Substitutions in a nanobody designed against ribonuclease VapC

The target is VapC, a bacterial ribonuclease. The site considered here is mostly helical, with a few loop residues, and mixes aromatic and small nonpolar side chains with polar and charged ones.

Target sequence: MNVVDSSAWLEYFANDSNASFLARAIERTEKLLVPSLVVYEVFKRVLQQRDEGHALQAVAVMQQGTVVDLDARLALLAARISLERKLPMADSVFLATARVYGATVWTQDADFKDLPGVQFRRHTP

Starting nanobody (VHH) sequence: QLQLVESGGGLVQAGGSMRLSCAASRNVRFLIVGWHRQAPGKQRELVAKIEHLGTDYADSVKGRFTISRDNTKNTVYLQMNSLKVEDTAVYYCAAGVAYSLKEYWGQGTQVTVSS

The two are predicted to dock like this:
């Protein structure tokens, strides 16, 4: 199973330098987990940068994976991760989702580069 | 890289039908695909578009043209019915991803409608 963070989704949608690397996770939708908070972050960013039409199209692509909602079990784990690693709530929910489902993390965020098995690639303009 | 290859154009009598194909080098399930046309002496215009949430058509072709997608063949189709001489043009397939402004274009296929 694979999970992709919000900045990586935006890289894919921009067809930017890492898009083909990230497609290896995003386009394998049968193995793709999509935390609902990542849907929130991507929708909000595309809405700000473009318009609602583009944002809804992006979400339609994301929804081809399995959307994972934040439930109480996941919230407790995310809170512990947030305190332990000094991470914002959204990052902690993302990592908690990856941990609960045993998912491979795909990210451009250097804060995650040292996670076991992470698929990390730094954004290059 | 995204490569698009159009096919299916040619000569057809007015009132006839024709289907254009746009074969893509990437999975069309993740693309937004449009058909455009350019008649002699005119600007290129969007004819039909297929997105993740639906389809859209130029007013001049509504009810006559249908855009569709076959994910197993990585192909987008334009079914053109009740063709008119005014539909004579070079038809281009164009595609992109939802967020990107970058579009990729095919070489075009000629459609000629004779009276």
């Amino acid at each position: 199973m694979n999970v992709v963070d919000s900045s990586a989704w935006l890289e894919y949608f921009a067809n930017d330098s890492n898009a083909s690397f990230l497609a290896r996770a995003i386009e394998r939708t049968e193995k793709l987990l999509v935390p609902s908070l990542v849907v929130y972050e991507v929708f909000k960013r595309v809405l700000q940068q473009r318009d609602e039409g583009h944002a809804l199209q992006a979400v339609a692509v994301m929804q081809q994976g399995t959307v994972v909602d934040l439930d109480a079990r996941l919230a407790l784990l995310a809170a512990r991760i947030s305190l332990e690693r000094k991470l914002p709530m959204a990052d902690s929910v993302f990592l908690a989702t990856a941990r609960v489902y045993g998912a491979t993390v795909w990210t451009q965020d250097a804060d995650f580069k040292d996670l076991p098995g992470v698929q990390f690639r730094r954004h290059t303009p | 890289q995204l490569q698009l290859v159009e096919s299916g154009g040619g000569l057809v009598q007015a009132g006839g039908s024709m289907r254009l194909s746009c074969a893509a080098s990437r999975n069309v399930r993740f693309l937004i695909v449009g058909w455009h046309r350019q008649a002699p002496g005119k600007q290129r215009e969007l004819v039909a578009k297929i997105e993740h949430l639906g389809t859209d058509y130029a007013d001049s072709v509504k009810g006559r043209f249908t855009i569709s997608r076959d994910n197993t063949k990585n192909t987008v189709y334009l079914q053109m019915n009740s063709l008119k001489v005014e539909d004579t043009a070079v038809y281009y397939c164009a595609a992109g991803v939802a967020y990107s402004l970058k579009e990729y274009w095919g070489q075009g296929t000629q459609v000629t409608v004779s009276s």

Residues are numbered sequentially along each chain, without an antibody scheme, and CDR1, CDR2 and CDR3 are the binder's recognition loops. Each round makes one substitution in the running best, initially the starting design. All structures are computed, and all binding outcomes are predicted from them rather than measured.

1. The L101K variant's predicted binding far outperforms that of the starting design. The start has no reliable placement on VapC, whereas the variant settles with K101, in CDR3, against target R50. Lysine may suit this spot by laying its methylene chain along the arginine while its charge reaches water, though this contact alone hardly explains so large a gain. L101K is carried forward.

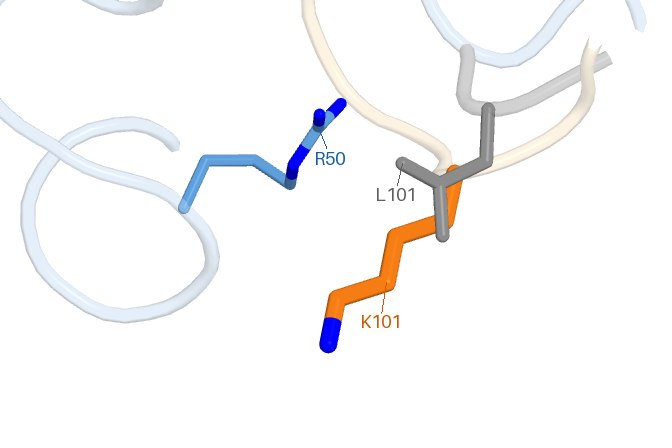
L101K beside target R50, with the old side chain in gray, the new one in orange and the target in blue. In every panel, a dashed line is a polar contact in that particular model; the text follows the consensus of the predictions, so the two can differ.

2. This round models R26Y, which appears to impair binding severely. In the running best, this CDR1 arginine hydrogen bonds to target N15; with tyrosine, the binder cannot be placed with confidence. A rigid, neutral ring probably cannot reproduce the reach and charge of arginine, so R26 stays.

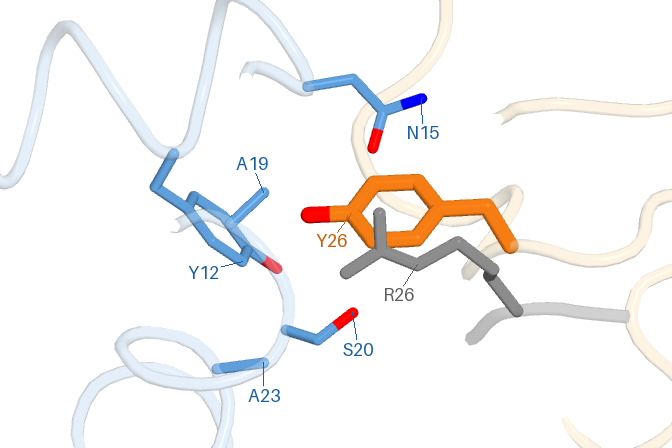
R26Y with target Y12, N15, A19, S20 and A23.

3. Set against the running best, L53G is judged about equivalent in predicted binding. The CDR2 leucine rests on target L56 and A60, while glycine only grazes Q57, and binder Y99 also loses its hydrogen bond to target R45. Neither loss seems to cost much, and the running best is unchanged.

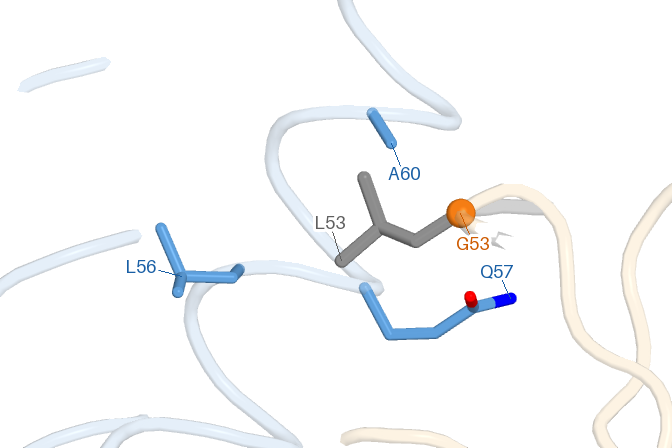
L53G with target L56, Q57 and A60.

4. The H52V variant is predicted to outperform the running best. Both residues hydrogen bond through their backbone to target Q57, but histidine lies against target A60 and Q64, and valine against Q57 and A60. A compact nonpolar side chain in CDR2 plausibly fits the helix surface around this alanine better than a polar ring does. H52V is kept alongside L101K.

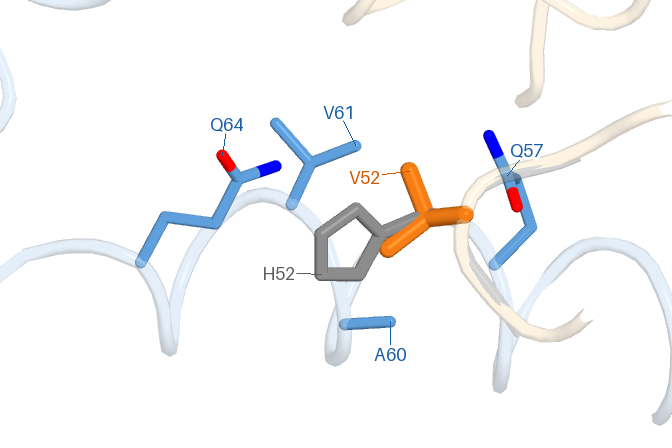
H52V with target Q57, A60, V61 and Q64.

5. Modeled here is A98S, which appears to leave binding essentially unaffected. Like alanine, serine contacts target F13 and A58, and its main chain hydrogen bonds to target R50 and the backbone of F13. Either small residue supports these CDR3 interactions, and the hydroxyl adds no evident partner. Alanine is retained.

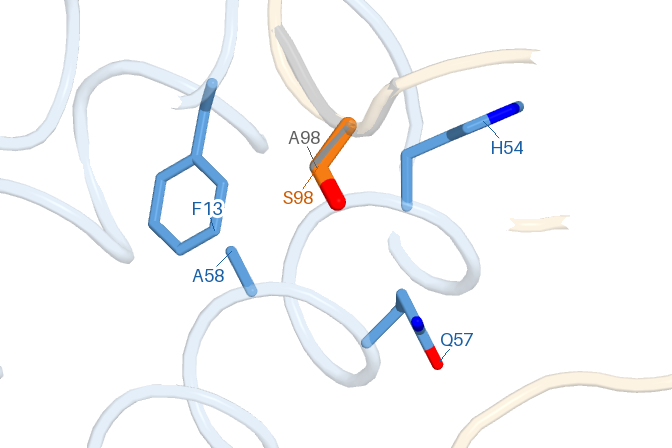
A98S with target F13, H54, Q57 and A58.

6. Compared with the running best, L53M is judged equivalent in computed binding. Methionine keeps leucine's contact with target A60 but gives up the one with L56. As with glycine, covering target L56 seems optional, and the substitution is not adopted.

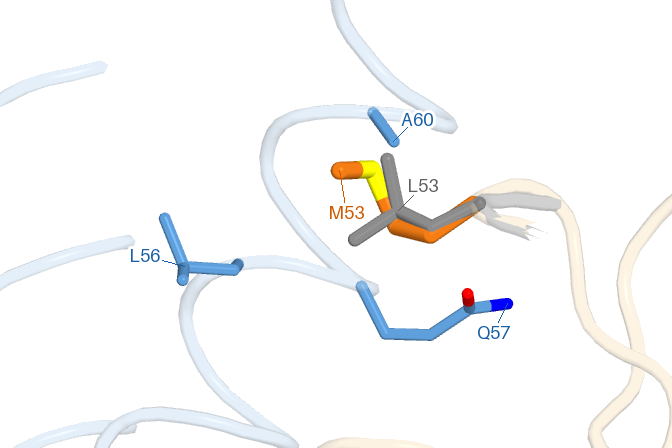
L53M with target L56, Q57 and A60.

7. The L53I variant's predicted binding parallels that of the running best. Isoleucine also leaves target L56 and stays on A60, adding a backbone hydrogen bond to Q57, while binder V52 shifts its packing from target Q57 to V61. These exchanges along the helix bring no evident net benefit, so leucine remains.

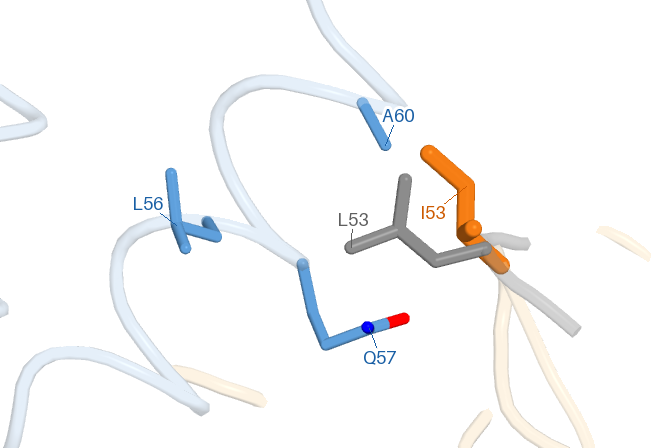
L53I with target L56, Q57 and A60.

8. When K102Y is modeled, binding appears greatly impaired. The CDR3 lysine hydrogen bonds to the backbone of target A14 and N15, whereas the tyrosine variant finds no dependable binding mode. An ammonium group on a flexible chain is well suited to neighboring carbonyls, an arrangement that a phenol is unlikely to match. K102 is kept.

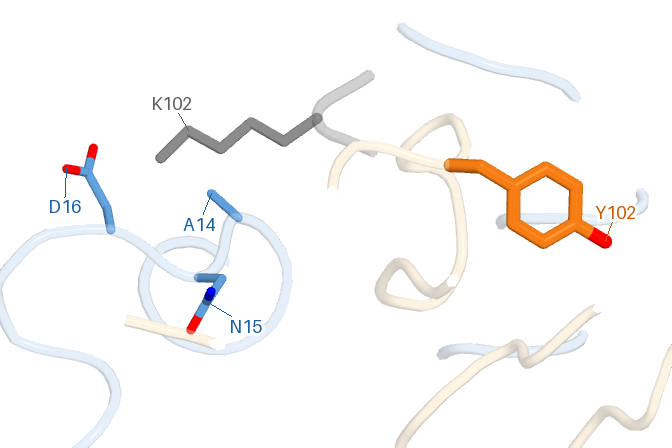
K102Y, laid onto the earlier design's pose, with target A14, N15 and D16.

9. Weighed against the running best, L31H is predicted to bind about equally well. Leucine only brushes target Q57, and histidine lightly touches both N15 and Q57. Elsewhere in CDR1, R29 trades its hydrogen bond to target Q64 for one to the E27 backbone, and F30 gains target I26 and Q64. Binder R26, however, loses its hydrogen bond to target Y12 and its salt bridge with E27. The gains and losses may cancel, and histidine is not adopted.

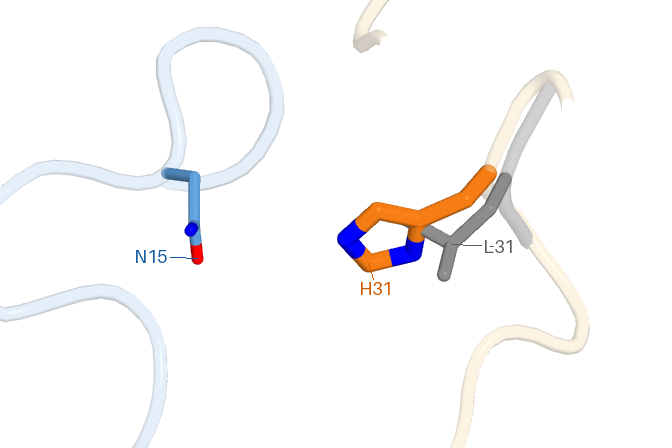
L31H with target N15.

10. The V97I variant falls far short of the running best in predicted binding. Valine, in CDR3, sits against target F13 and A14, with a backbone hydrogen bond to R50. Isoleucine is only one carbon larger, yet the complex is no longer well defined, which suggests very little spare room here. V97 stays.

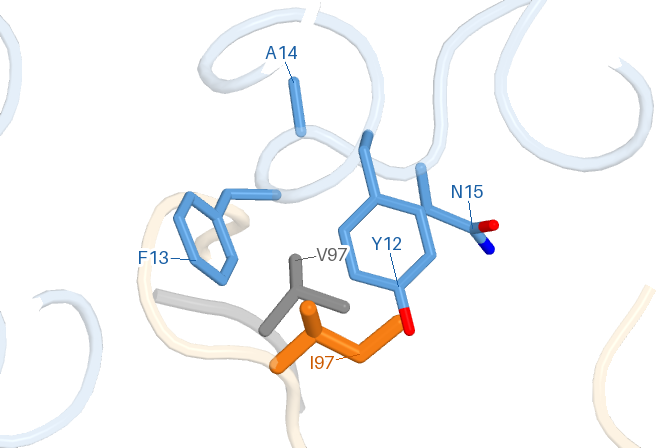
V97I with target Y12, F13, A14 and N15.

11. The substitution modeled here, E51N, appears to leave binding much as it is. Both side chains lie against target Q57, so the negative charge seems dispensable. Binder V52 loses its hydrogen bond and packing with target Q57 and meets V61, while binder L53 picks up Q57. CDR2 apparently has several comparable ways to meet this helix, and the running best stands.

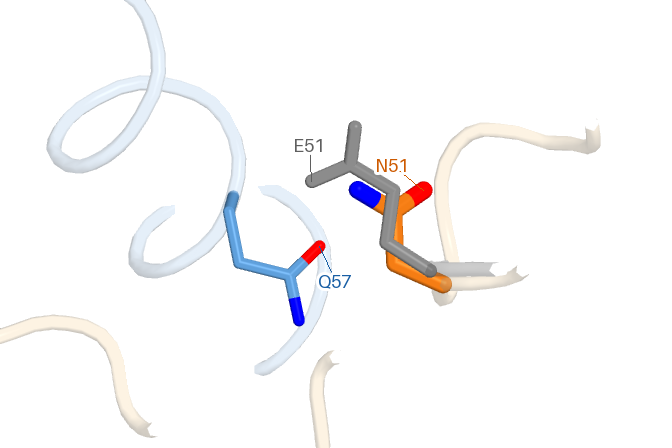
E51N with target Q57.

12. Assessed against the running best, F30N is judged equivalent in modeled binding. Phenylalanine lies across target E27, T29 and V61. Asparagine keeps V61, adds packing with Y12, and hydrogen bonds to Y12, Q64 and, through its backbone, Q57, all on the target. These polar bonds plausibly make up for the lost ring, but without a gain F30 is retained.

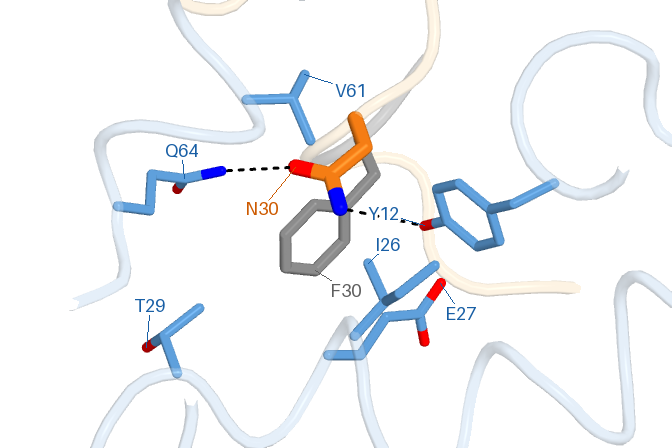
F30N with target Y12, I26, E27, T29, V61 and Q64.

13. The L53G variant, now with valine at position 52, again parallels the running best in predicted binding. Contact with target L56 and A60 gives way to a glancing touch on Q57, and binder R26 loses its hydrogen bond to target Y12. The leucine side chain thus seems expendable beside either neighbor, though it stays in the design.

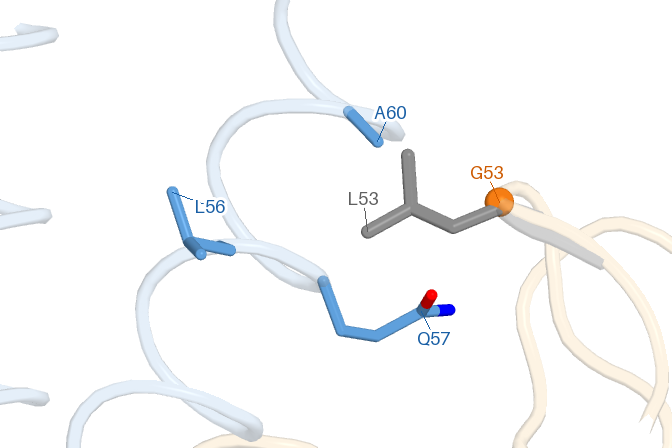
L53G with target L56, Q57 and A60.

14. This round models Y99R, and binding appears to suffer greatly. The CDR3 tyrosine nestles among target L10, F13, A14, R45, V46 and Q49, hydrogen bonding to R45 and pairing its backbone with that of F13. With arginine, no convincing complex emerges. The likely causes are the loss of a ring from a largely nonpolar pocket and the arrival of a positive charge near target R45. Y99 is kept.

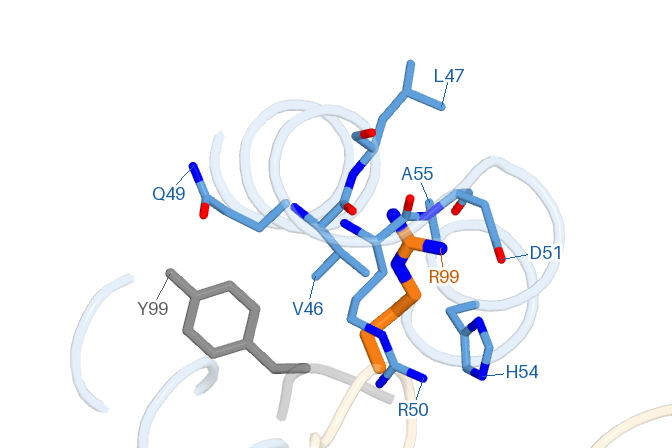
Y99R, laid onto the earlier design's pose, with target residues including V46, Q49, R50 and H54.

15. Compared with the running best, Y104L is judged worse in predicted binding. Tyrosine hydrogen bonds to target N15, while leucine, shorter and without a hydroxyl, makes no lasting contact. Binder V97 also loses its backbone bond to target R50, and binder S100 exchanges its bond to the target A14 backbone for a main-chain pairing with F13. Y104 may therefore help position CDR3, and it is retained.

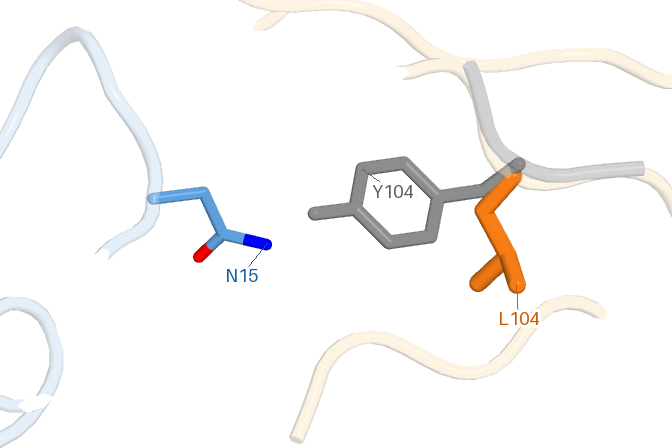
Y104L with target N15.

16. The S100F variant is predicted to underperform the running best by a wide margin. Phenylalanine preserves the contact with target A14 and the backbone bond to R50, but lacks serine's hydrogen bond to the A14 backbone. Binder K102 also loses its bonds to the backbone of target A14 and N15. The bulky ring probably disrupts this polar cluster, and S100 stays.

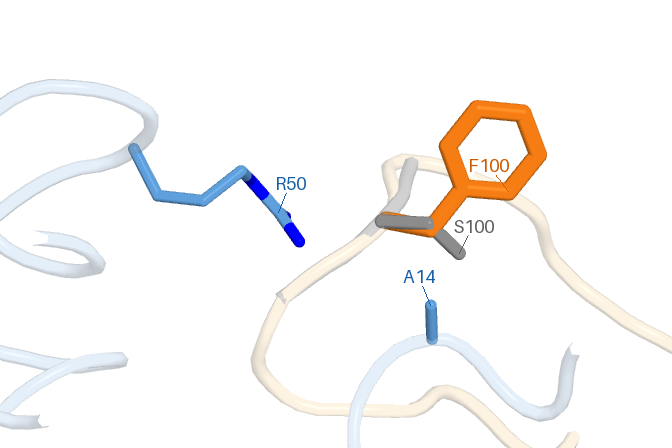
S100F with target A14 and R50.

17. Modeled in this case is F30L, which appears to weaken binding sharply. The side chain leaves target E27, T29 and V61 for Y12 and N15. Binder R26 loses its bond to target Y12 and its salt bridge with E27, and binder R29 its bond to target Q64. Since asparagine is tolerated, smaller size alone is not the explanation; leucine perhaps offers neither the broad ring nor the hydrogen bonds that could hold CDR1 in place. F30 remains.

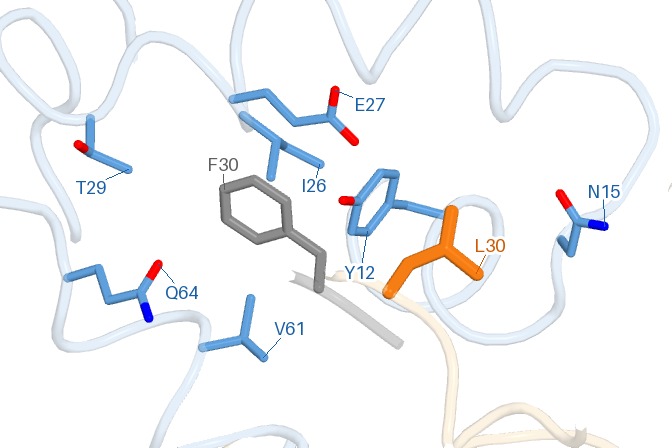
F30L with target Y12, N15, I26, E27, T29, V61 and Q64.

18. Set against the running best, L31Y is judged better in predicted binding. Where leucine only skims target Q57, tyrosine hydrogen bonds to N15. Binder F30 gains target I26 and Q64, binder R29 moves its bond from target Q64 to the E27 backbone, and binder R26 gives up its bonds to target Y12 and N15. Histidine produces a similar rearrangement without benefit, so the advantage may lie in tyrosine reaching N15 while R26 keeps its salt bridge. L31Y is carried forward.

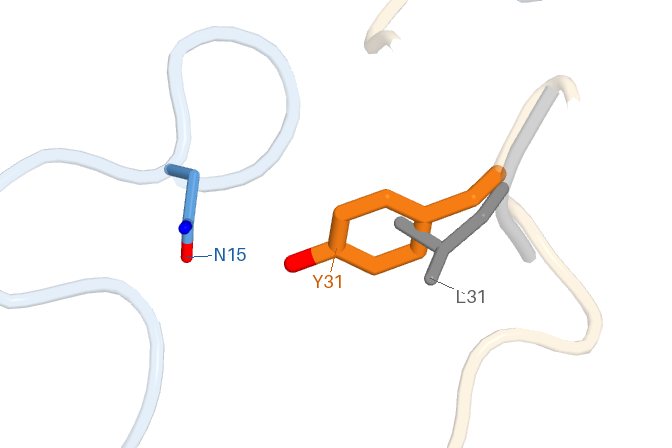
L31Y with target N15.

19. The V97Y variant's predicted binding falls far below that of the running best. Tyrosine still meets target F13, but exchanges valine's A14 contact and backbone bond to R50 for contacts with Y12 and N15. Binder R26 loses its salt bridge with target E27, and binder Y31 and S100 lose their bonds to target N15 and A14, respectively. As with isoleucine, extra bulk is the probable cause, and valine stays.

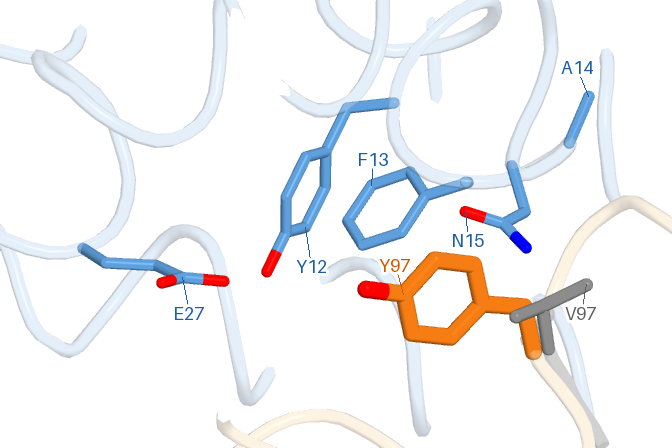
V97Y with target Y12, F13, A14, N15 and E27.

The best design overall carries L31Y, H52V and L101K. It has a confidently modeled interface and is predicted to bind far better than the start.

Final sequence: QLQLVESGGGLVQAGGSMRLSCAASRNVRFYIVGWHRQAPGKQRELVAKIEVLGTDYADSVKGRFTISRDNTKNTVYLQMNSLKVEDTAVYYCAAGVAYSKKEYWGQGTQVTVSS

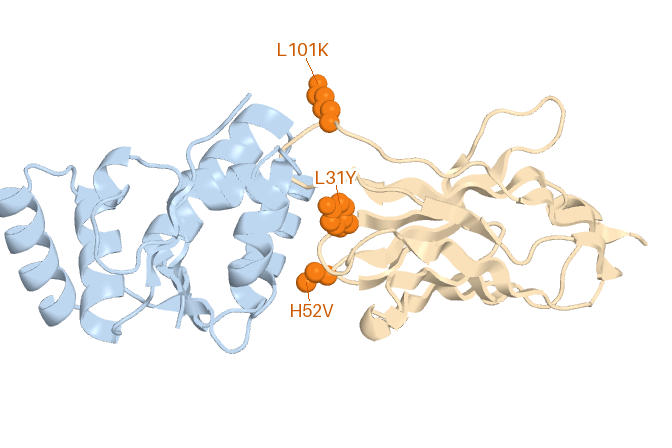
The whole final complex, with the target in pale blue, the binder in pale orange and the side chains that differ from the start as orange spheres.

Against this site, the predictions favor a binder whose CDR3 fits closely around target F13, A14 and N15 and offers backbone hydrogen bonds to R50. They favor valine at binder position 97, a small residue at 98, and tyrosine at 99 for the pocket lined by target L10, F13 and V46. Binder S100 and K102 supply hydrogen bonds to the target backbone, and Y104 one to target N15. At binder position 101, beside target R50, lysine is much preferred to leucine.

In CDR1, the predictions favor arginine at 26, paired with target E27, and tyrosine at 31, reaching target N15. Position 30 accepts either phenylalanine's broad packing or asparagine's hydrogen bonds. In CDR2, compact valine is preferred to histidine at 52, against target A60, while 51 and 53 tolerate every substitution tried.

The changes to avoid, on these predictions, are added bulk at binder positions 97 and 100, arginine at 99, tyrosine in place of the flexible basic residues at 26 and 102, and leucine at 30 or 104.